A binder for this site has two kinds of chemistry to deal with. The target, a lipocalin-like domain-containing protein from Flavobacteriaceae, presents helices rich in valine, isoleucine and phenylalanine, with acidic side chains close by. Greasy surfaces generally need covering, while charged groups need either water or a polar partner.

The target's sequence is MSKTIQIVVILVIAIFNQSCSDDDFFIDNINETFVDGQWELINSTENGTAITLTDCDKMSTIEFIDSSDEAIIATYNLIADDCEMTTNSTETYTITINTLTITNNLVYEIRIENEQTLVLTSTQNDISVVDTYNRL

The starting design, a 72-residue helical minibinder, is SEEEAKELKEIIEELIELLKEVAKAGDEEKLKKLAMIIIMLAQIYRAYDREEAREFMKEVFRIYMKFMEEHQ

Predicted structure:
């Protein structure tokens, strides 16, 4: 083993010993590790009440790109019976523990289940909104 | 260097195998500590191969999450 790698391993162990175990470390790293990729909207609730999503609504996606810390948001809605893309933006995101922050002050509580389900919770005009996505 | 990347990769792989043994032993505190060490090494490994580093971290977290589910 090269001296450089030996030094790196020793430094990591030393840094870890100074920073005690923290459940926040795991939550933060799990969310950051698994959020990468493309997610399709499958369900939405407002104050716990299910919102009926059209097939058009379910075309909506979020893609998280780990290499550039970017979220590509594509939202589709029916407008006068036409399925239209109502949002198409690329934003910077950060994750701190259970908080996902997207540029323009979009703040969510994030939860990822079984690598396949992404749950974003926010409060919009005093309404609790829970959006659920499946990994594509 | 490529030699340094190969050495770090081999260390991470060996520690992941050790993590599996710690999980079988049921020792939550050792599991958490070892998992954190591996994640930190994988974060350093991103400089050599970002995609492979992410796969290492995914494997560690799968072991961790399965352990926590089974031992609740």
């Amino acid at each position: 083993m090269s001296k450089t790698i030996q030094i790196v391993v020793i430094l990591v162990i030393a840094i870890f010993n100074q920073s005690c175990s923290d459940d926040d470390f795991f939550i933060d790293n799990i969310n950051e590790t698994f959020v990468d990729g493309q997610w399709e909207l499958i369900n939405s609730t407002e104050n716990g009440t299910a919102i009926t999503l059209t097939d058009c609504d379910k075309m909506s996606t979020i893609e998280f790109i780990d290499s550039s810390d970017e979220a590509i948001i594509a939202t589709y809605n029916l407008i006068a019976d036409d399925c239209e893309m109502t949002t198409n933006s690329t934003e910077t995101y950060t994750i701190t523990i259970n908080t996902l922050t997207i540029t323009n002050n979009l703040v969510y509580e994030i939860r990822i289940e079984n690598e396949q389900t992404l749950v974003l919770t926010s409060t919009q005009n005093d309404i609790s909104v829970v959006d659920t996505y499946n990994r594509l | 260097s490529e030699e340094e990347a190969k050495e770090l990769k081999e260390i991470i792989e060996e520690l992941i195998e050790l993590l599996k043994e710690v999980a079988k032993a049921g020792d939550e505190e050792k599991l958490k500590k070892l998992a954190m060490i591996i994640i930190m090494l994988a974060q350093i490994y991103r400089a050599y191969d970002r995609e492979e580093a992410r796969e290492f971290m995914k494997e560690v977290f799968r072991i961790y999450m399965k352990f926590m589910e089974e031992h609740q």

Every structure and outcome below is computed, and none has been checked by experiment. Each step makes one or more substitutions in the running best and is compared with it.

## Step 1: Glu4 to Gln

In the binder's first helix, Glu4 hydrogen-bonds to the target's Thr4 and rests against it and Ile5. Changing it to Gln is predicted to be neutral. Gln keeps the packing but loses the hydrogen bond, so that bond and the negative charge both seem dispensable. Glu4 stays.

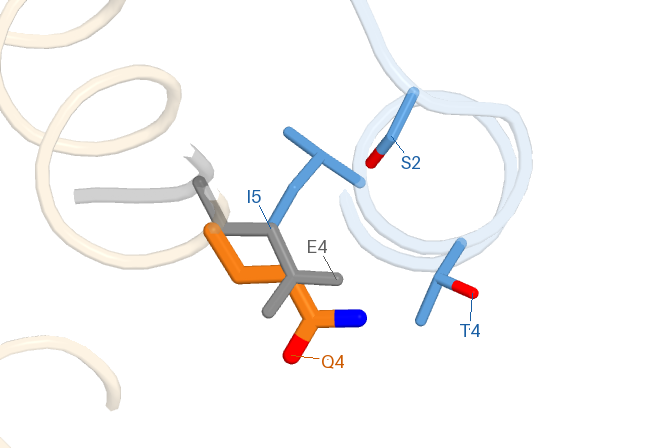
Glu4 to Gln beside the target's Ser2, Thr4 and Ile5, with the old side chain gray, the new one orange and target residues blue. Dashes in these pictures mark polar contacts in a single prediction; the discussion ignores those that don't recur across predictions.

## Step 2: Tyr64 to Ser

Tyr64, in the third helix, lies against the target's Phe26 and Ile30. With Ser there, predicted affinity is about the same, and the substitution is dropped. Ser reaches only Phe26, while the binder's Lys58 picks up a salt bridge to the target's Asp36. A large ring appears optional here.

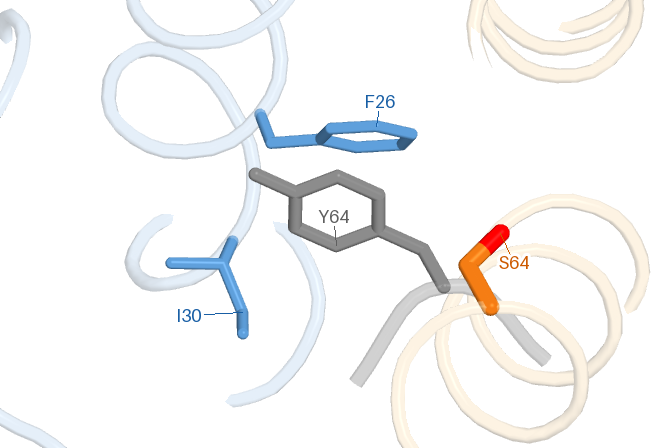
Tyr64 to Ser, with the target's Phe26 and Ile30.

## Step 3: Glu7 to Gln, Leu41 to Ile, Lys58 to Glu

These substitutions span all three helices. Glu7 hydrogen-bonds to the target's Ser2 and touches Met1 and Ile5, Leu41 meets Val9 and Val12, and Lys58 lies on Phe34.

The variant is expected to be a weaker binder and is set aside. It has no reliably predicted placement, so there are no new contacts to read. Reversing the charge at 58 near an acidic surface could be costly, but no substitution can be blamed individually.

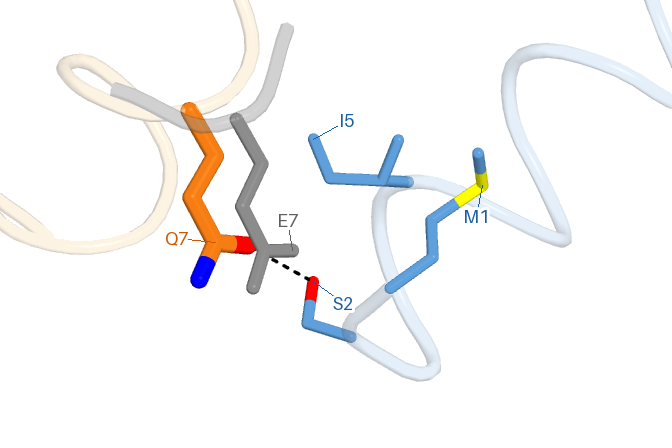
Glu7 to Gln, with the target's Met1, Ser2 and Ile5.

## Step 4: Met57 to Lys

Met57, in the third helix, only grazes the target's Thr33. Lys in its place is predicted to be beneficial and enters the running best.

Lys makes just as little contact. Elsewhere, the binder's Arg50 switches its salt bridge from the target's Asp66 to Asp69, and its Gln43 loses a hydrogen bond to the target's Asn29. These changes offer no clear explanation for the gain.

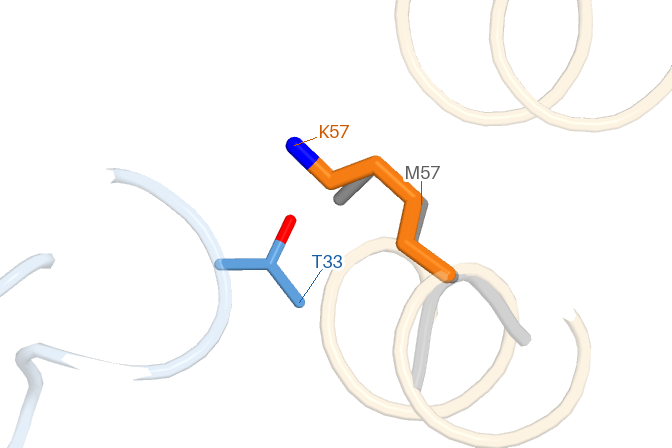
Met57 to Lys, next to the target's Thr33.

## Step 5: Ile37 to Thr

Ile37 sits in the second helix, against the target's Phe16. Replacing it with Thr gives a much higher predicted affinity, and the substitution is carried forward.

Thr contacts the target's Ile15 instead. The binder's Lys32 now meets the target's Asp22 and forms a salt bridge with Asp23, while its Arg54 hydrogen-bonds to the backbone of the target's Glu32. Thr is branched like Ile but smaller and more polar, and may let the helices settle together more comfortably.

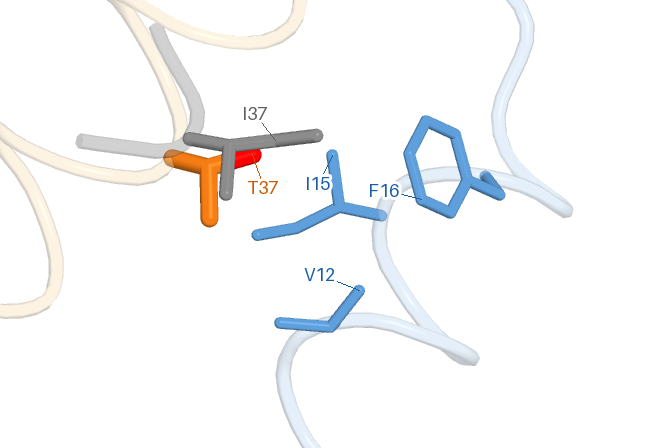
Ile37 to Thr, among the target's Val12, Ile15 and Phe16.

## Step 6: Phe61 to Leu

From the third helix, Phe61 covers the target's Phe26, Asn29, Ile30, Thr33 and Phe34. Substituting Leu is predicted to stabilize the complex, so Leu61 joins the running best.

Leu keeps these partners except Phe26, and the binder shifts position. Its Ile39 reaches the target's Asn29 and its Arg46 bonds to the backbone of Asp66, although its Lys32 and Arg54 lose their links to Asp23 and Glu32. A smaller hydrophobic side chain probably fits this patch better than the rigid ring.

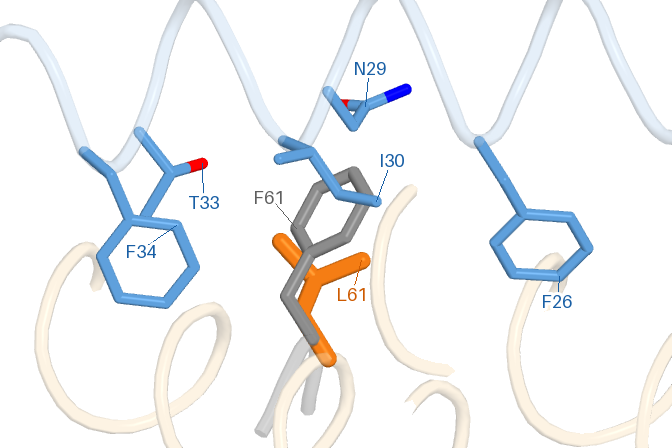
Phe61 to Leu, with the target's Phe26, Asn29, Ile30, Thr33 and Phe34.

## Step 7: Met40 to Tyr, Lys57 to Leu, Tyr64 to Phe

Met40, in the second helix, contacts the target's Val12 and Phe25. Lys57 brushes Thr33, and Tyr64 now touches only Phe26. Together the substitutions score level with the running best and are not kept.

Tyr40 adds the target's Phe16 to its partners, while Leu57 and Phe64 do what their predecessors did. The binder's Gln43 regains its bond to Asn29, but its Arg46 loses the one to the Asp66 backbone. Gains and losses may cancel.

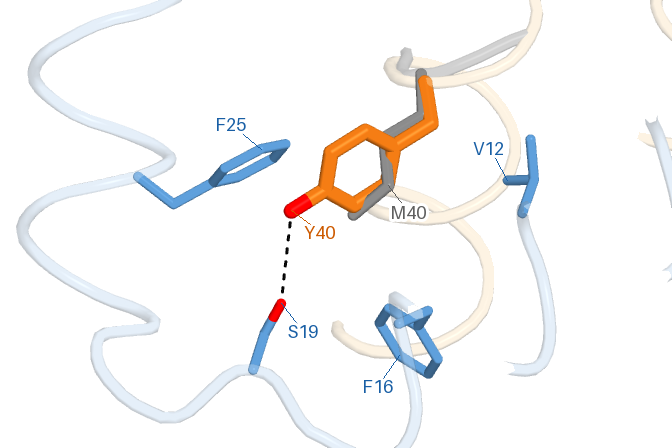
Met40 to Tyr, near the target's Val12, Phe16, Ser19 and Phe25.

## Step 8: Leu34 to Val

Leu34, in the second helix, has no consistent contact with the target. Val leaves predicted affinity essentially unchanged. It only skims the target's Phe16, probably too lightly to matter, and Leu34 remains.

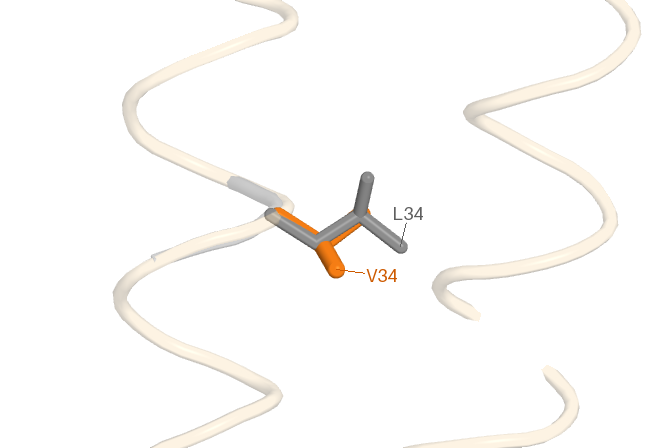
Leu34 to Val, with no target residue close enough to draw.

## Step 9: Lys57 to Tyr

Lys57 is still only just in touch with the target's Thr33. Tyr here is predicted to be neutral and is not adopted. The ring makes equally slight contact, and nearby interactions are both gained and lost. Since an uncharged residue does as well, positive charge alone is unlikely to explain the gain in step 4.

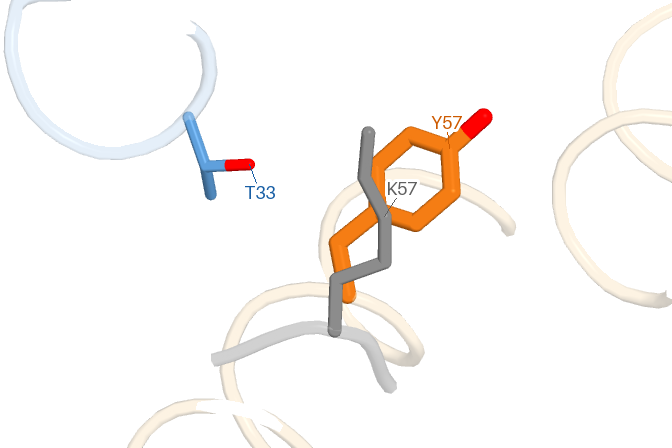
Lys57 to Tyr, beside the target's Thr33.

## Step 10: Arg54 to Ser

Arg54, in the third helix, forms salt bridges with the target's Asp36 and Asp66. The Ser variant is expected to bind about as well, so the running best stands. Ser gives up those bridges and merely brushes Thr33. Exposed charge pairs often contribute little because water competes for them, which may be the case here.

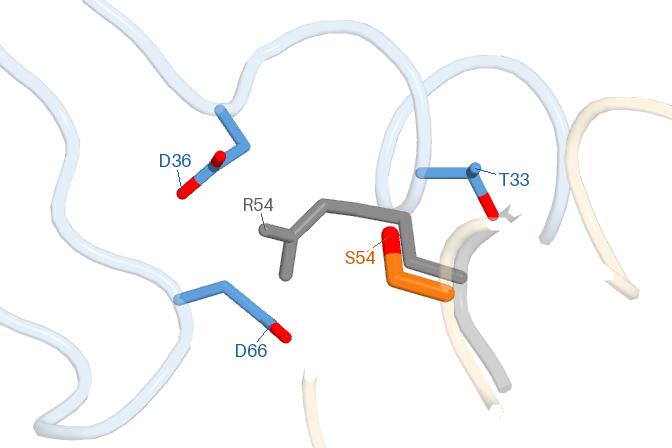
Arg54 to Ser, with the target's Thr33, Asp36 and Asp66.

## Step 11: Glu7 to Leu, Ala35 to Asp, Leu41 to Phe

Glu7 holds the target's Met1, Ser2 and Ile5. In the second helix, Ala35 faces Phe26 and Leu41 meets Val9 and Val12. The combination makes no real difference to predicted affinity and is discarded.

Leu7 and Phe41 lose steady contact with the target, while Asp35 stays against Phe26. The binder's Leu61 and Tyr64 regain the target's Phe26 and Ile30, respectively, which may compensate.

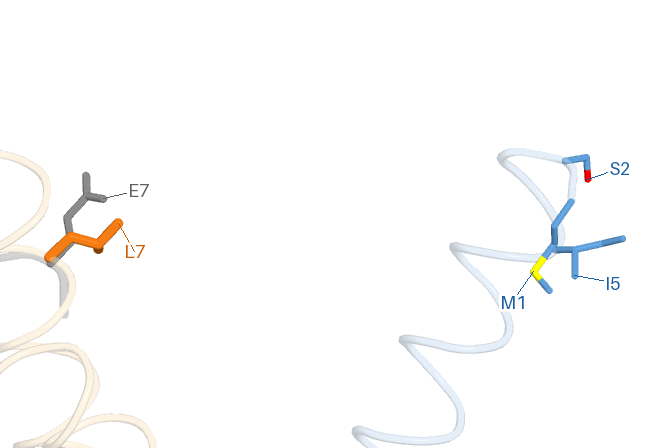
Glu7 to Leu, with the target's Met1, Ser2 and Ile5.

## Step 12: Leu31 to Val, Gln43 to Asn, Phe56 to Leu

Leu31 and Gln43 are in the second helix and Phe56 is in the third. None currently has a lasting contact with the target. This variant is expected to be a stronger binder, and all three substitutions are carried forward.

Asn43 hydrogen-bonds to the target's Asn29, and the binder's Lys57 now bonds to and packs against that same residue. The shorter amide may be better placed to pair with it. Val31 and Leu56 stay off the interface but could alter the binder's own packing, so the credit belongs to the group.

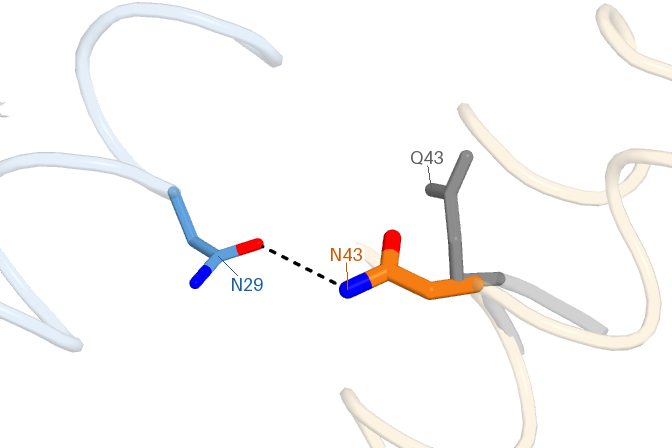
Gln43 to Asn, facing the target's Asn29.

## Step 13: Glu7 to Phe, Lys32 to Asn, Arg50 to Gln

Glu7 has its usual partners, and Lys32 rests on the target's Phe26. Arg50, in the third helix, bonds to the backbone of Asp66 and Ser67 and pairs with Asp69. The net effect is predicted to be neutral, and none of the substitutions is retained.

Phe7 lies against the target's Met1 and Gln6, Asn32 keeps Phe26, and Gln50 keeps only its packing on Ser67. The lost polar links seem to be replaceable, at least in this combination.

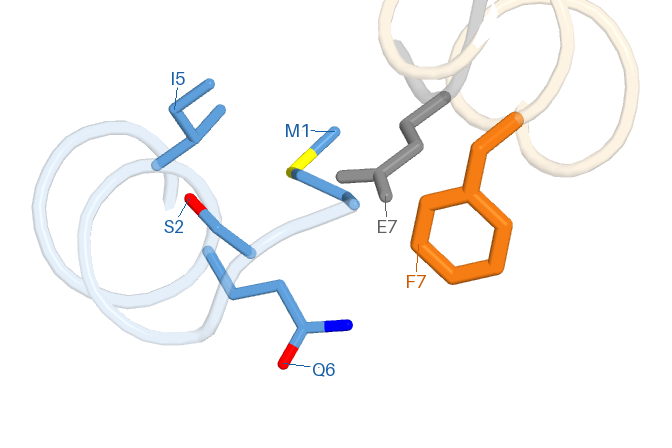
Glu7 to Phe, near the target's Met1, Ser2, Ile5 and Gln6.

## Step 14: Glu7 to Asp, Ile11 to Thr, Lys32 to His

Glu7 and Ile11, in the first helix, both touch the target's Met1, with Glu7 also on Ser2 and Ile5. Lys32 lies on Phe26. The variant scores about even with the running best, which is unchanged.

Asp7 hardly reaches the target's Thr4, Thr11 packs against it, and His32 adds a hydrogen bond to Asp22. The binder's Glu4 lets go, while its Leu41 and Ile44 meet the target's Leu11. This end of the interface apparently accepts more than one arrangement.

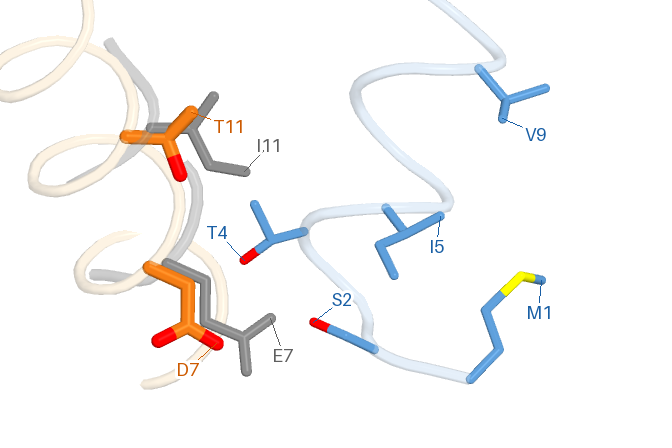
Glu7 to Asp and Ile11 to Thr, with the target's Met1, Ser2, Thr4, Ile5 and Val9.

## Step 15: Leu61 to Ile

Leu61 sits against the target's Asn29, Ile30, Thr33 and Phe34. Its isomer Ile yields a similar predicted affinity and is not taken up. Ile loses Asn29, and the binder's Met65 comes away from Ile30 and Phe34. With both isomers doing equally well, size may matter more here than branching.

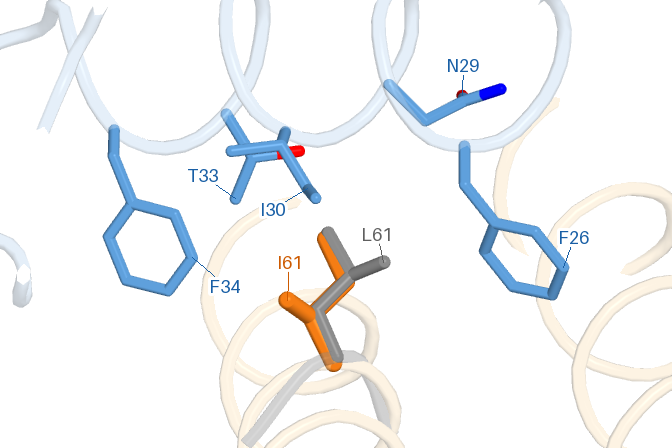
Leu61 to Ile, with the target's Phe26, Asn29, Ile30, Thr33 and Phe34.

## Step 16: Leu41 to Val

Leu41 contacts the target's Val9 and Val12. Shortening it to Val is predicted neither to stabilize nor to destabilize the complex, and Leu stays. Val reaches only Val9, and the binder's Glu4 loses the target's Thr4, suggesting that neither lost contact is essential.

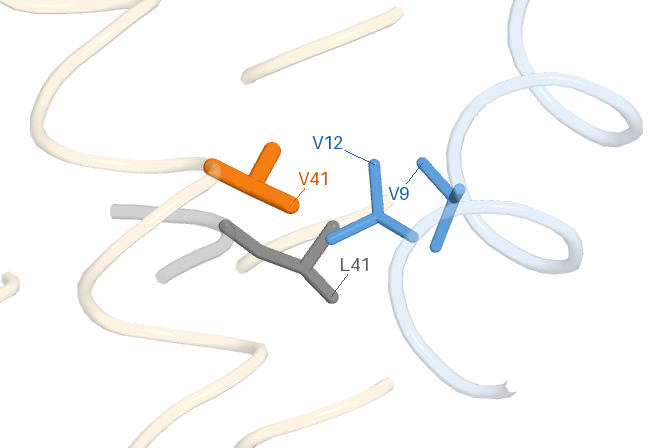
Leu41 to Val, beside the target's Val9 and Val12.

## What this target wants

The best design overall is the one from step 12: SEEEAKELKEIIEELIELLKEVAKAGDEEKVKKLAMTIIMLANIYRAYDREEARELKKEVLRIYMKFMEEHQ

It carries Leu31 to Val, Ile37 to Thr, Gln43 to Asn, Phe56 to Leu, Met57 to Lys and Phe61 to Leu. Its modelled interface is confident, and its predicted affinity is far higher than at the start.

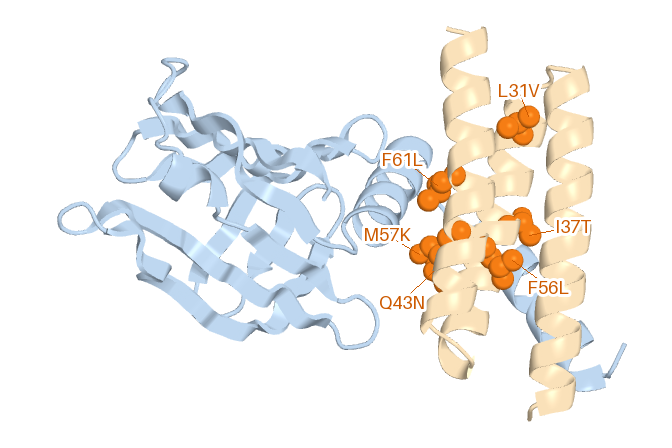
The final complex, with the target pale blue, the binder pale orange and side chains that differ from the start as orange spheres.

The predictions favor a hydrophobic face on the binder's second helix, where Met36, Ile39, Met40, Leu41 and Ile44 cover the target's Val8, Val9, Val12, Phe16, Phe25 and Phe26. In the third helix, Leu61 and Met65 cover Ile30 and Phe34. Within this framework, they prefer Leu or Ile to Phe at 61, and strongly prefer Thr to Ile at 37, even though Thr37 has no steady contact in the final model.

The favored design also gives the target's Asn29 hydrogen-bonding partners in Asn43 and Lys57, though that arrangement arose from several substitutions together. The binder's Arg46, Arg50, Arg54 and Arg62 face the acidic Asp36, Asp66, Asp69 and Glu115. Arg54 can go without a predicted cost, and positions 4, 7 and 64 also look tolerant.

The predictions argue against restoring the bulkier residues at 37 and 61, and against combining Gln7, Ile41 and Glu58. Adding aromatic rings elsewhere brought no predicted gain, so fit appears to count for more than hydrophobic bulk.